The target is a calmodulin-like protein from Hydroidolina.

Target sequence: MADEIEKLFHEVDSSGDGKISLKELGVMFKRLGIKVKVDDVKKMIYEFDSDGNRQLNLAEFRELISSVISFDKSYNEAYEVFKTFDKDGSNTLSVDEIREACNLLPNKLSEEEVNEFVRKLDADGNGIIDFNEFAKAYASGV

Starting minibinder: SRPEELLEEIKEAFKNTEDKEEVKELVKEMIEVVKQLQEPGISKGKRRRLIIRLNKLTKKIFKRAKRAYKKGELSEKNFKIVALIIVLISVVVQ

Predicted structure:
């Protein structure tokens, strides 16, 4: 596993200088079939680029790849969790379904805690939480 | 803290399961991550790495919950409690 990431790093590092640029990352994501926008790749470099040179060394690259893989798996897992609460199979969760689920907890949340939880899940405030809103909250966004 | 209290309840949900000891260790790790996420002045990069680690730990917990539920070791109520706590933790620590 770590050996595979290091092999990928050296394949992507076309200049051989031990660092990977934004362009090389873009080529790599396209080759792996990972659909990302250029702006998202730039954000990833800024987040993992500790020295501000807009390139990634092996250690930073390893963390980025782990993050991307974990995020993709988090979306699939988010769907499975979502379905445990989606009683009617509508692929949406009502605020009432979330409040009802919170009553299962042995140590109940306060009304304020439940309202805050609902507010974070229901980003547009329409009283219905679709899967995308739920998945963003669950995955903690990379 | 509330996130730590919620994580402790996951251990209780698994108490009669084959996975009890593994879940205990996973919860211990999750509590350490949550404590670090709550520290003031945490860098943006460290926060991101801790959230990634927390997400990996929640996946391991949920996988164990699904397995235990299918085997009849985990009640439907406790399965839903575990799933709910995972969502609550993910939302609260953002």

All structures here are modeled, and every effect on binding is a prediction that has not been tested in the lab.

## Round 1: Lys56Gly + Lys77Ala

Lys56Gly + Lys77Ala is predicted to leave binding about the same. Binder Lys56 has no steady partner on the target, and Lys77 only grazes the target's Leu104. Neither replacement makes a lasting contact, so there is probably little to lose or gain. The starting design remains the parent, the best design so far on which each round builds.

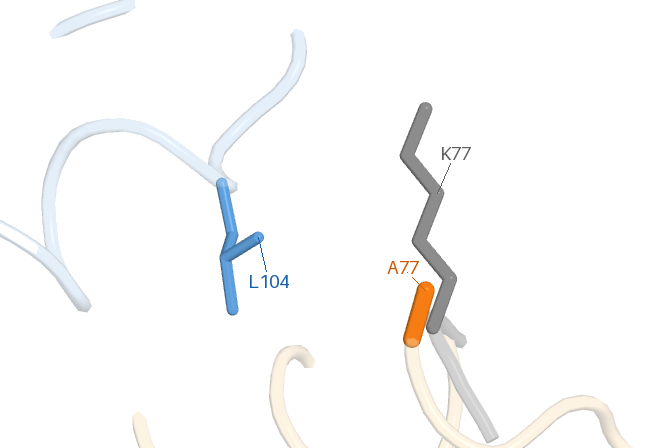
Lys77Ala beside target Leu104, with the old side chain in gray, the new one in orange and the target in blue. In every panel, a dashed line is a polar contact in that particular model; only those that persist from model to model count as bonds in the text.

## Round 2: Val87Asn

Val87Asn is predicted to weaken binding severely and is dropped. In the parent, Val87 on helix 4 rests against the target's Phe117, Phe134 and Tyr138. The variant cannot be placed reliably on the target. A likely reason is that asparagine's polar amide would give up water to sit among aromatic rings that offer little hydrogen bonding in return.

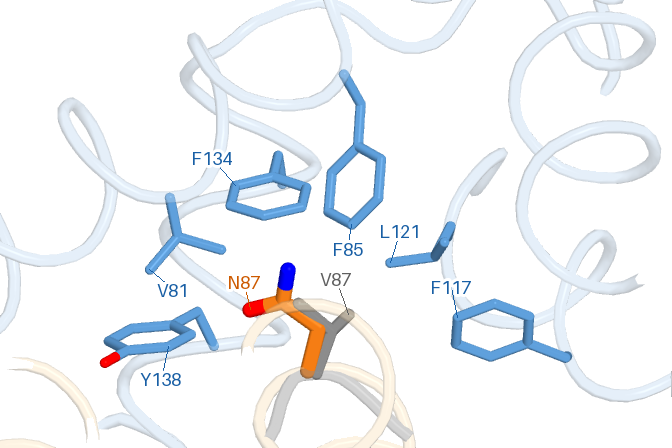
Val87Asn, overlaid on the parent's pose, with target Val81, Phe85, Phe117, Leu121, Phe134 and Tyr138.

## Round 3: Lys59Phe

Lys59Phe is predicted to strengthen binding and becomes part of the parent. On binder helix 3, the lysine hydrogen-bonds to target Ser74 and the Ser70 backbone and lies against Glu77. Phenylalanine gives up those bonds but still touches Glu77. Meanwhile, binder Ala83 and Leu84 gain contacts with target Thr84 and Ala101, respectively, so closer packing may outweigh the lost hydrogen bonds.

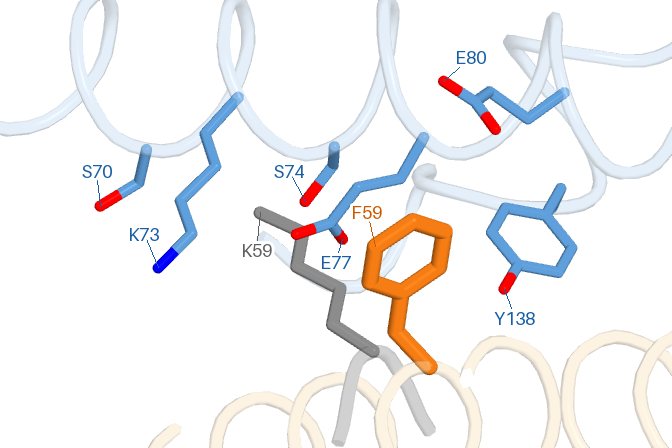
Lys59Phe with target Ser70, Lys73, Ser74, Glu77, Glu80 and Tyr138.

## Round 4: Glu9Ser

Glu9Ser is predicted to be tolerated, without benefit. Binder Glu9, on helix 1, touches Pro106 and hydrogen-bonds to Asn107 in a target loop. The shorter serine only brushes them, and binder Lys80 loses touch with target Leu104. These contacts seem to contribute little, and the parent keeps Glu9.

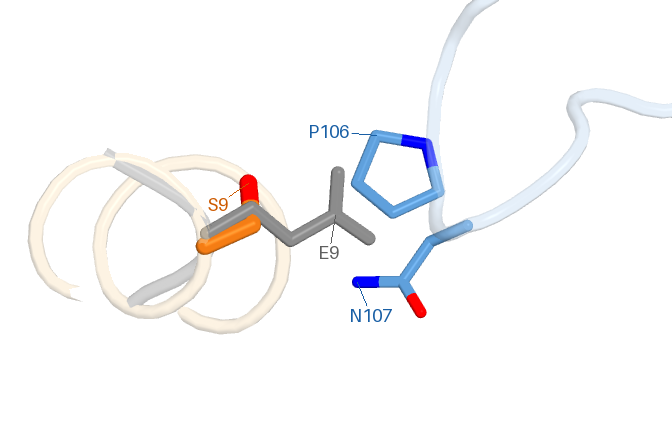
Glu9Ser near target Pro106 and Asn107, with the parent overlaid on the variant's pose.

## Round 5: Val92Met

Val92Met, on helix 4, is predicted to be advantageous and is carried forward. Valine only skims the target's Lys120, and methionine makes similarly faint contact with its Leu109. The contacts do not explain the gain.

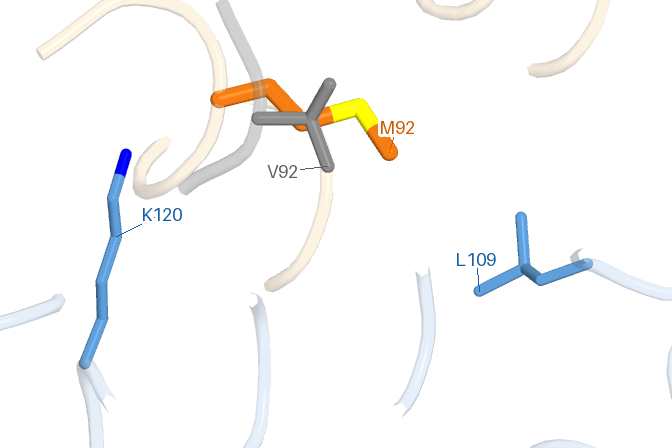
Val92Met with target Leu109 and Lys120.

## Round 6: Ile51Asp + Asn55Ser

Predicted binding hardly moves with Ile51Asp + Asn55Ser, so the parent stands. Both helix 3 positions face the target's C-terminal tail. Aspartate touches target Gly141 as isoleucine does, while serine trades asparagine's packing against target Val142 for glancing contacts with Ser74, Glu77 and Val142. Binder Gln94 also loses a hydrogen bond to the Gly141 backbone, at no evident net cost.

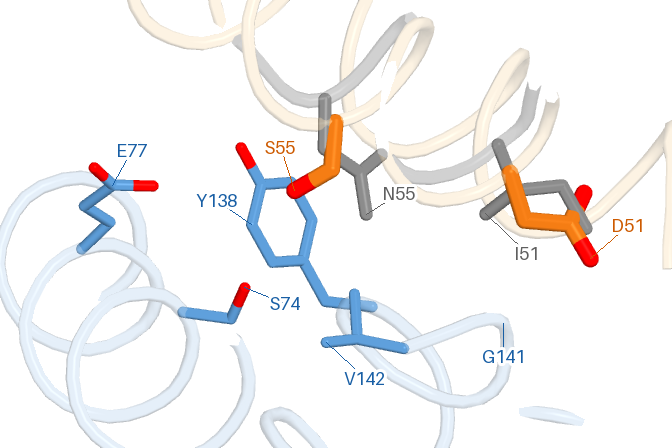
Ile51Asp + Asn55Ser with target Ser74, Glu77, Tyr138, Gly141 and Val142.

## Round 7: Ile86Arg

Ile86Arg is predicted to be roughly neutral and is not kept. On helix 4, isoleucine touches target Val81, whereas arginine lies against target Tyr138 and hydrogen-bonds to its backbone. Binder Arg48 gains a salt bridge to target Glu63, and binder Ile52 meets target Ser66 and Ser67. However, contacts with the target's Glu80, Thr84 and Ala101 are lost, so gains and losses may cancel.

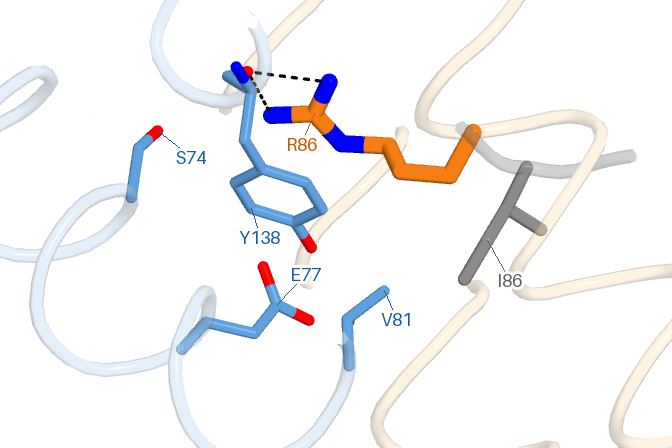
Ile86Arg with target Ser74, Glu77, Val81 and Tyr138.

## Round 8: Ala83Leu + Ile86Arg

Ala83Leu + Ile86Arg is predicted to strengthen binding, and both mutations enter the parent. Leucine retains alanine's contacts with target Thr84 and Phe85 and also reaches Val81. Arginine leaves Val81 to lie against target Tyr138 and form a salt bridge with Glu77. Binder Arg48 and Ile52 make the same gains as in round 7, while some packing elsewhere is lost.

Since Ile86Arg alone is neutral, leucine appears to make the difference, at least alongside arginine. It may cover the hydrophobic surface of Val81 that isoleucine vacates.

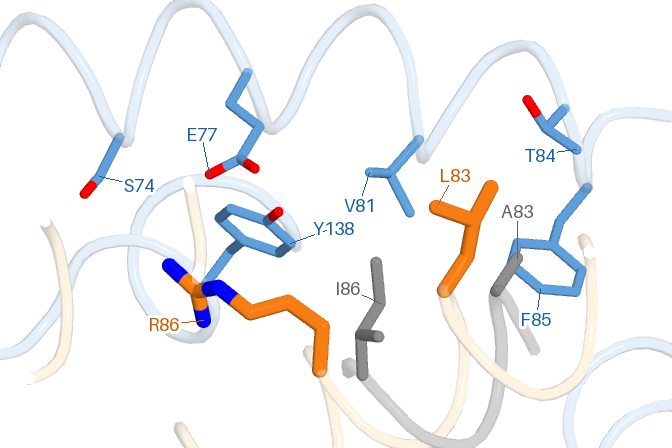
Ala83Leu + Ile86Arg with target Ser74, Glu77, Val81, Thr84, Phe85 and Tyr138.

## Round 9: Asn55Tyr + Leu84Trp

Asn55Tyr + Leu84Trp is predicted to be advantageous, making this variant the new parent. At binder position 55, a hydrogen bond to target Ser70 gives way to one with the Ser140 backbone, plus packing against Val142. At position 84, tryptophan keeps leucine's contacts with target Ala101, Cys102 and Phe117, loses Leu105, and adds Phe85 and Ile98.

The larger ring plausibly fills this hydrophobic pocket better, while tyrosine may help hold the target's tail, where binder Arg48 and Ile52 now also touch Val142. Neither mutation is tested alone, so the gain belongs to the pair.

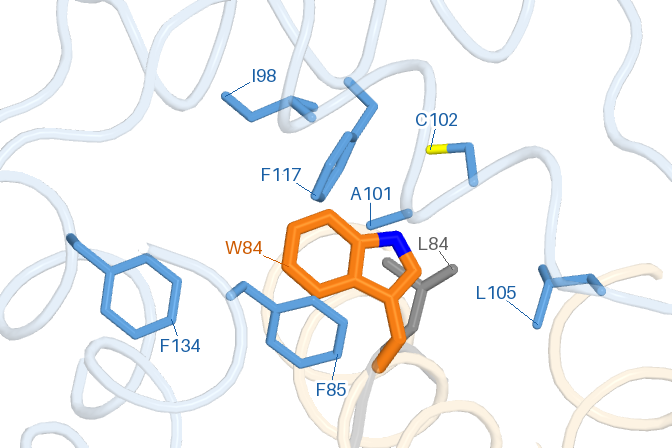
Leu84Trp with target Phe85, Ile98, Ala101, Cys102, Leu105, Phe117 and Phe134.

## Round 10: Arg86Val

Arg86Val is predicted to be very damaging, so Arg86 stays. Valine still touches target Tyr138 but cannot reproduce arginine's hydrogen bonds to that residue's backbone and to Ser74. Binder Arg48 also loses its salt bridge with target Glu63, although it gains a hydrogen bond to Ser67.

Isoleucine, much like valine, does about as well as arginine in round 7. The design may have come to depend on arginine as its surroundings changed, or valine may simply be too small.

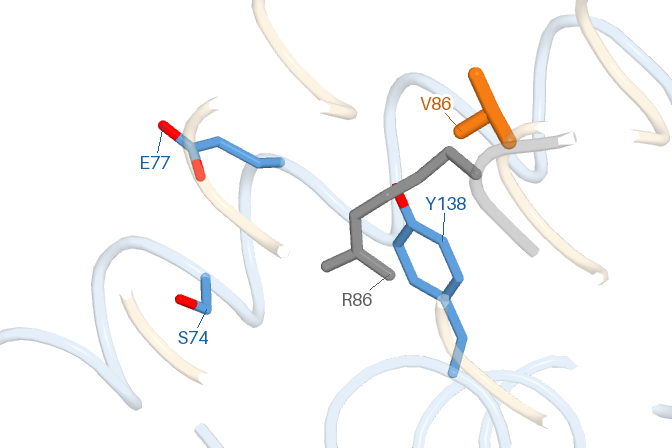
Arg86Val with target Ser74, Glu77 and Tyr138.

## Round 11: Leu88Ile

Leu88Ile is predicted to make little difference to binding. Either side chain sits against the target's Leu109 and Phe117, suggesting that this patch accepts both hydrophobic shapes. New contacts from binder Leu6 to target Leu109 and from binder Trp84 to target Phe134 bring no clear benefit, and the parent retains Leu88.

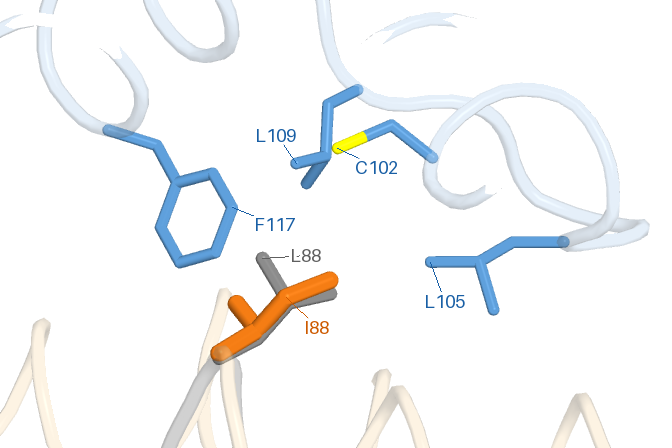
Leu88Ile with target Cys102, Leu105, Leu109 and Phe117.

## Round 12: Arg48Met

Arg48Met is predicted to weaken binding sharply and is discarded. On helix 3, arginine lies against target Phe48 and Val142 and forms a salt bridge with Glu63. Methionine preserves that packing and adds target Met44 and Glu47, but has no charge to pair with Glu63. Binder Arg86 also loses its hydrogen bond to target Ser74. Extra packing apparently cannot replace these polar interactions.

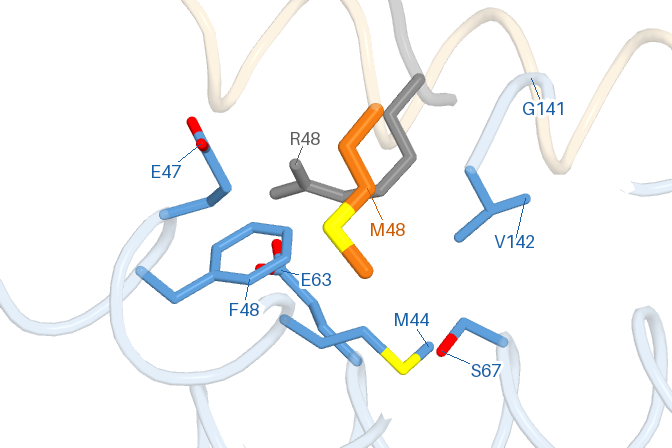
Arg48Met with target Met44, Glu47, Phe48, Glu63, Ser67, Gly141 and Val142.

## Round 13: Ile51Met + Ile52Asn

Ile51Met + Ile52Asn is predicted to be highly damaging, leaving the parent unchanged. Binder Ile51 normally rests on target Gly141 and Val142, and Ile52 on target Ser66, Ser70 and Val142. The variant yields no trustworthy model of the complex. Position 51 accepts aspartate in round 6, which points suspicion at the polar replacement of Ile52, but that round has a different parent and neither mutation is isolated here.

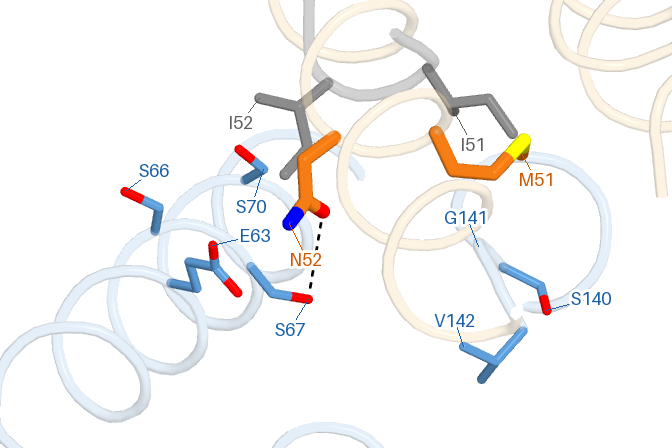
Ile51Met + Ile52Asn with target Glu63, Ser66, Ser67, Ser70, Ser140, Gly141 and Val142.

## Round 14: Gln94Ser

Gln94Ser is predicted to be tolerated, with no gain, and is not adopted. The binder's terminal glutamine hydrogen-bonds to the backbone of target Ala137 and touches Ser140 and Gly141. Serine bonds to Ser140 instead, while binder Ser90 picks up the Ala137 backbone. One polar arrangement seems to substitute for the other.

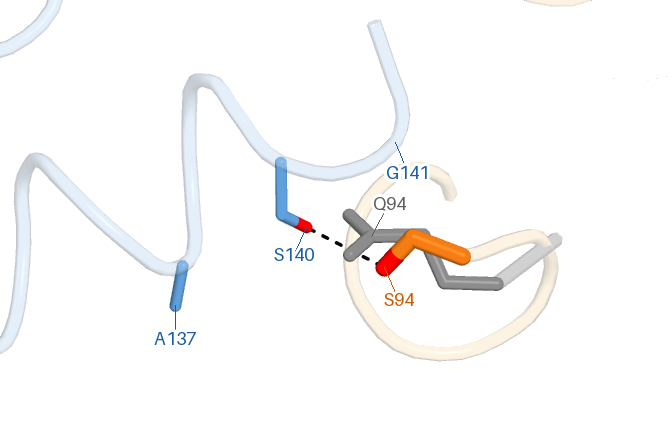
Gln94Ser with target Ala137, Ser140 and Gly141.

## Round 15: Arg48Met + Lys80Ile

Arg48Met + Lys80Ile is predicted to weaken binding greatly and is set aside. In the parent, Arg48 pairs with target Glu63, and Lys80 lies along target Thr84, Phe85 and Leu104. The variant's placement is too uncertain to read new contacts from. Arg48Met alone could account for the loss, as round 12 suggests, so the effect of Lys80Ile remains unknown.

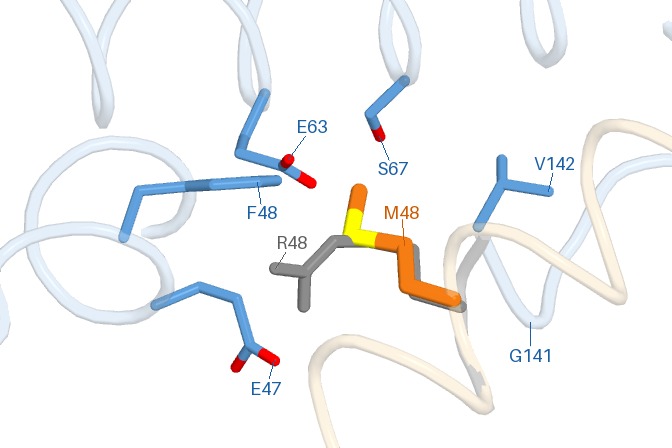
Arg48Met, overlaid on the parent's pose, with target Glu47, Phe48, Glu63, Ser67, Gly141 and Val142.

## Round 16: Phe59Tyr

With Phe59Tyr, binding is predicted to stay about level, and the parent keeps Phe59. The phenylalanine now rests against target Lys73, whereas tyrosine only grazes target Glu77. The added hydroxyl appears to find no useful partner.

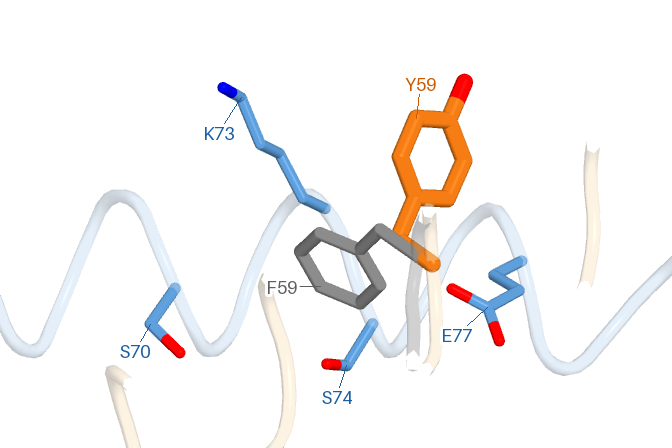
Phe59Tyr with target Ser70, Lys73, Ser74 and Glu77.

## What this target wants

The best design is the parent established in round 9, predicted to bind far more strongly than the start. It carries Asn55Tyr + Lys59Phe + Ala83Leu + Leu84Trp + Ile86Arg + Val92Met.

Final sequence: SRPEELLEEIKEAFKNTEDKEEVKELVKEMIEVVKQLQEPGISKGKRRRLIIRLYKLTFKIFKRAKRAYKKGELSEKNFKIVLWIRVLISVMVQ

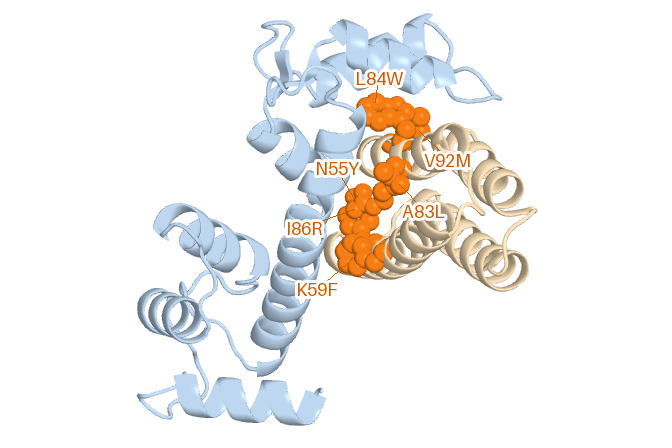
The final complex, with the target in pale blue, the binder in pale orange and the side chains that differ from the start as orange spheres.

The predictions favor a hydrophobic face on binder helix 4. Leu83 covers target Val81 and Phe85, Trp84 sits between target Phe85, Ile98 and Phe117, and Val87 meets target Phe117, Phe134 and Tyr138. Binder position 88 takes leucine or isoleucine, and methionine is favored at 92 for unclear reasons.

On helix 3, the models favor an aromatic ring at 59 and packing against the target's tail from Ile51, Ile52 and Tyr55, though Tyr55 and Trp84 are supported only as a pair. Arginines supply the key polar links: binder Arg48 to target Glu63, and binder Arg86 to target Ser74 and the Tyr138 backbone. Binder positions 9, 56, 77 and 94 tolerate the smaller residues tried.

The predictions argue against putting a polar residue such as asparagine at 87, swapping either arginine in the final design for a hydrophobic side chain, or replacing the isoleucines at 51 and 52 together with methionine and asparagine.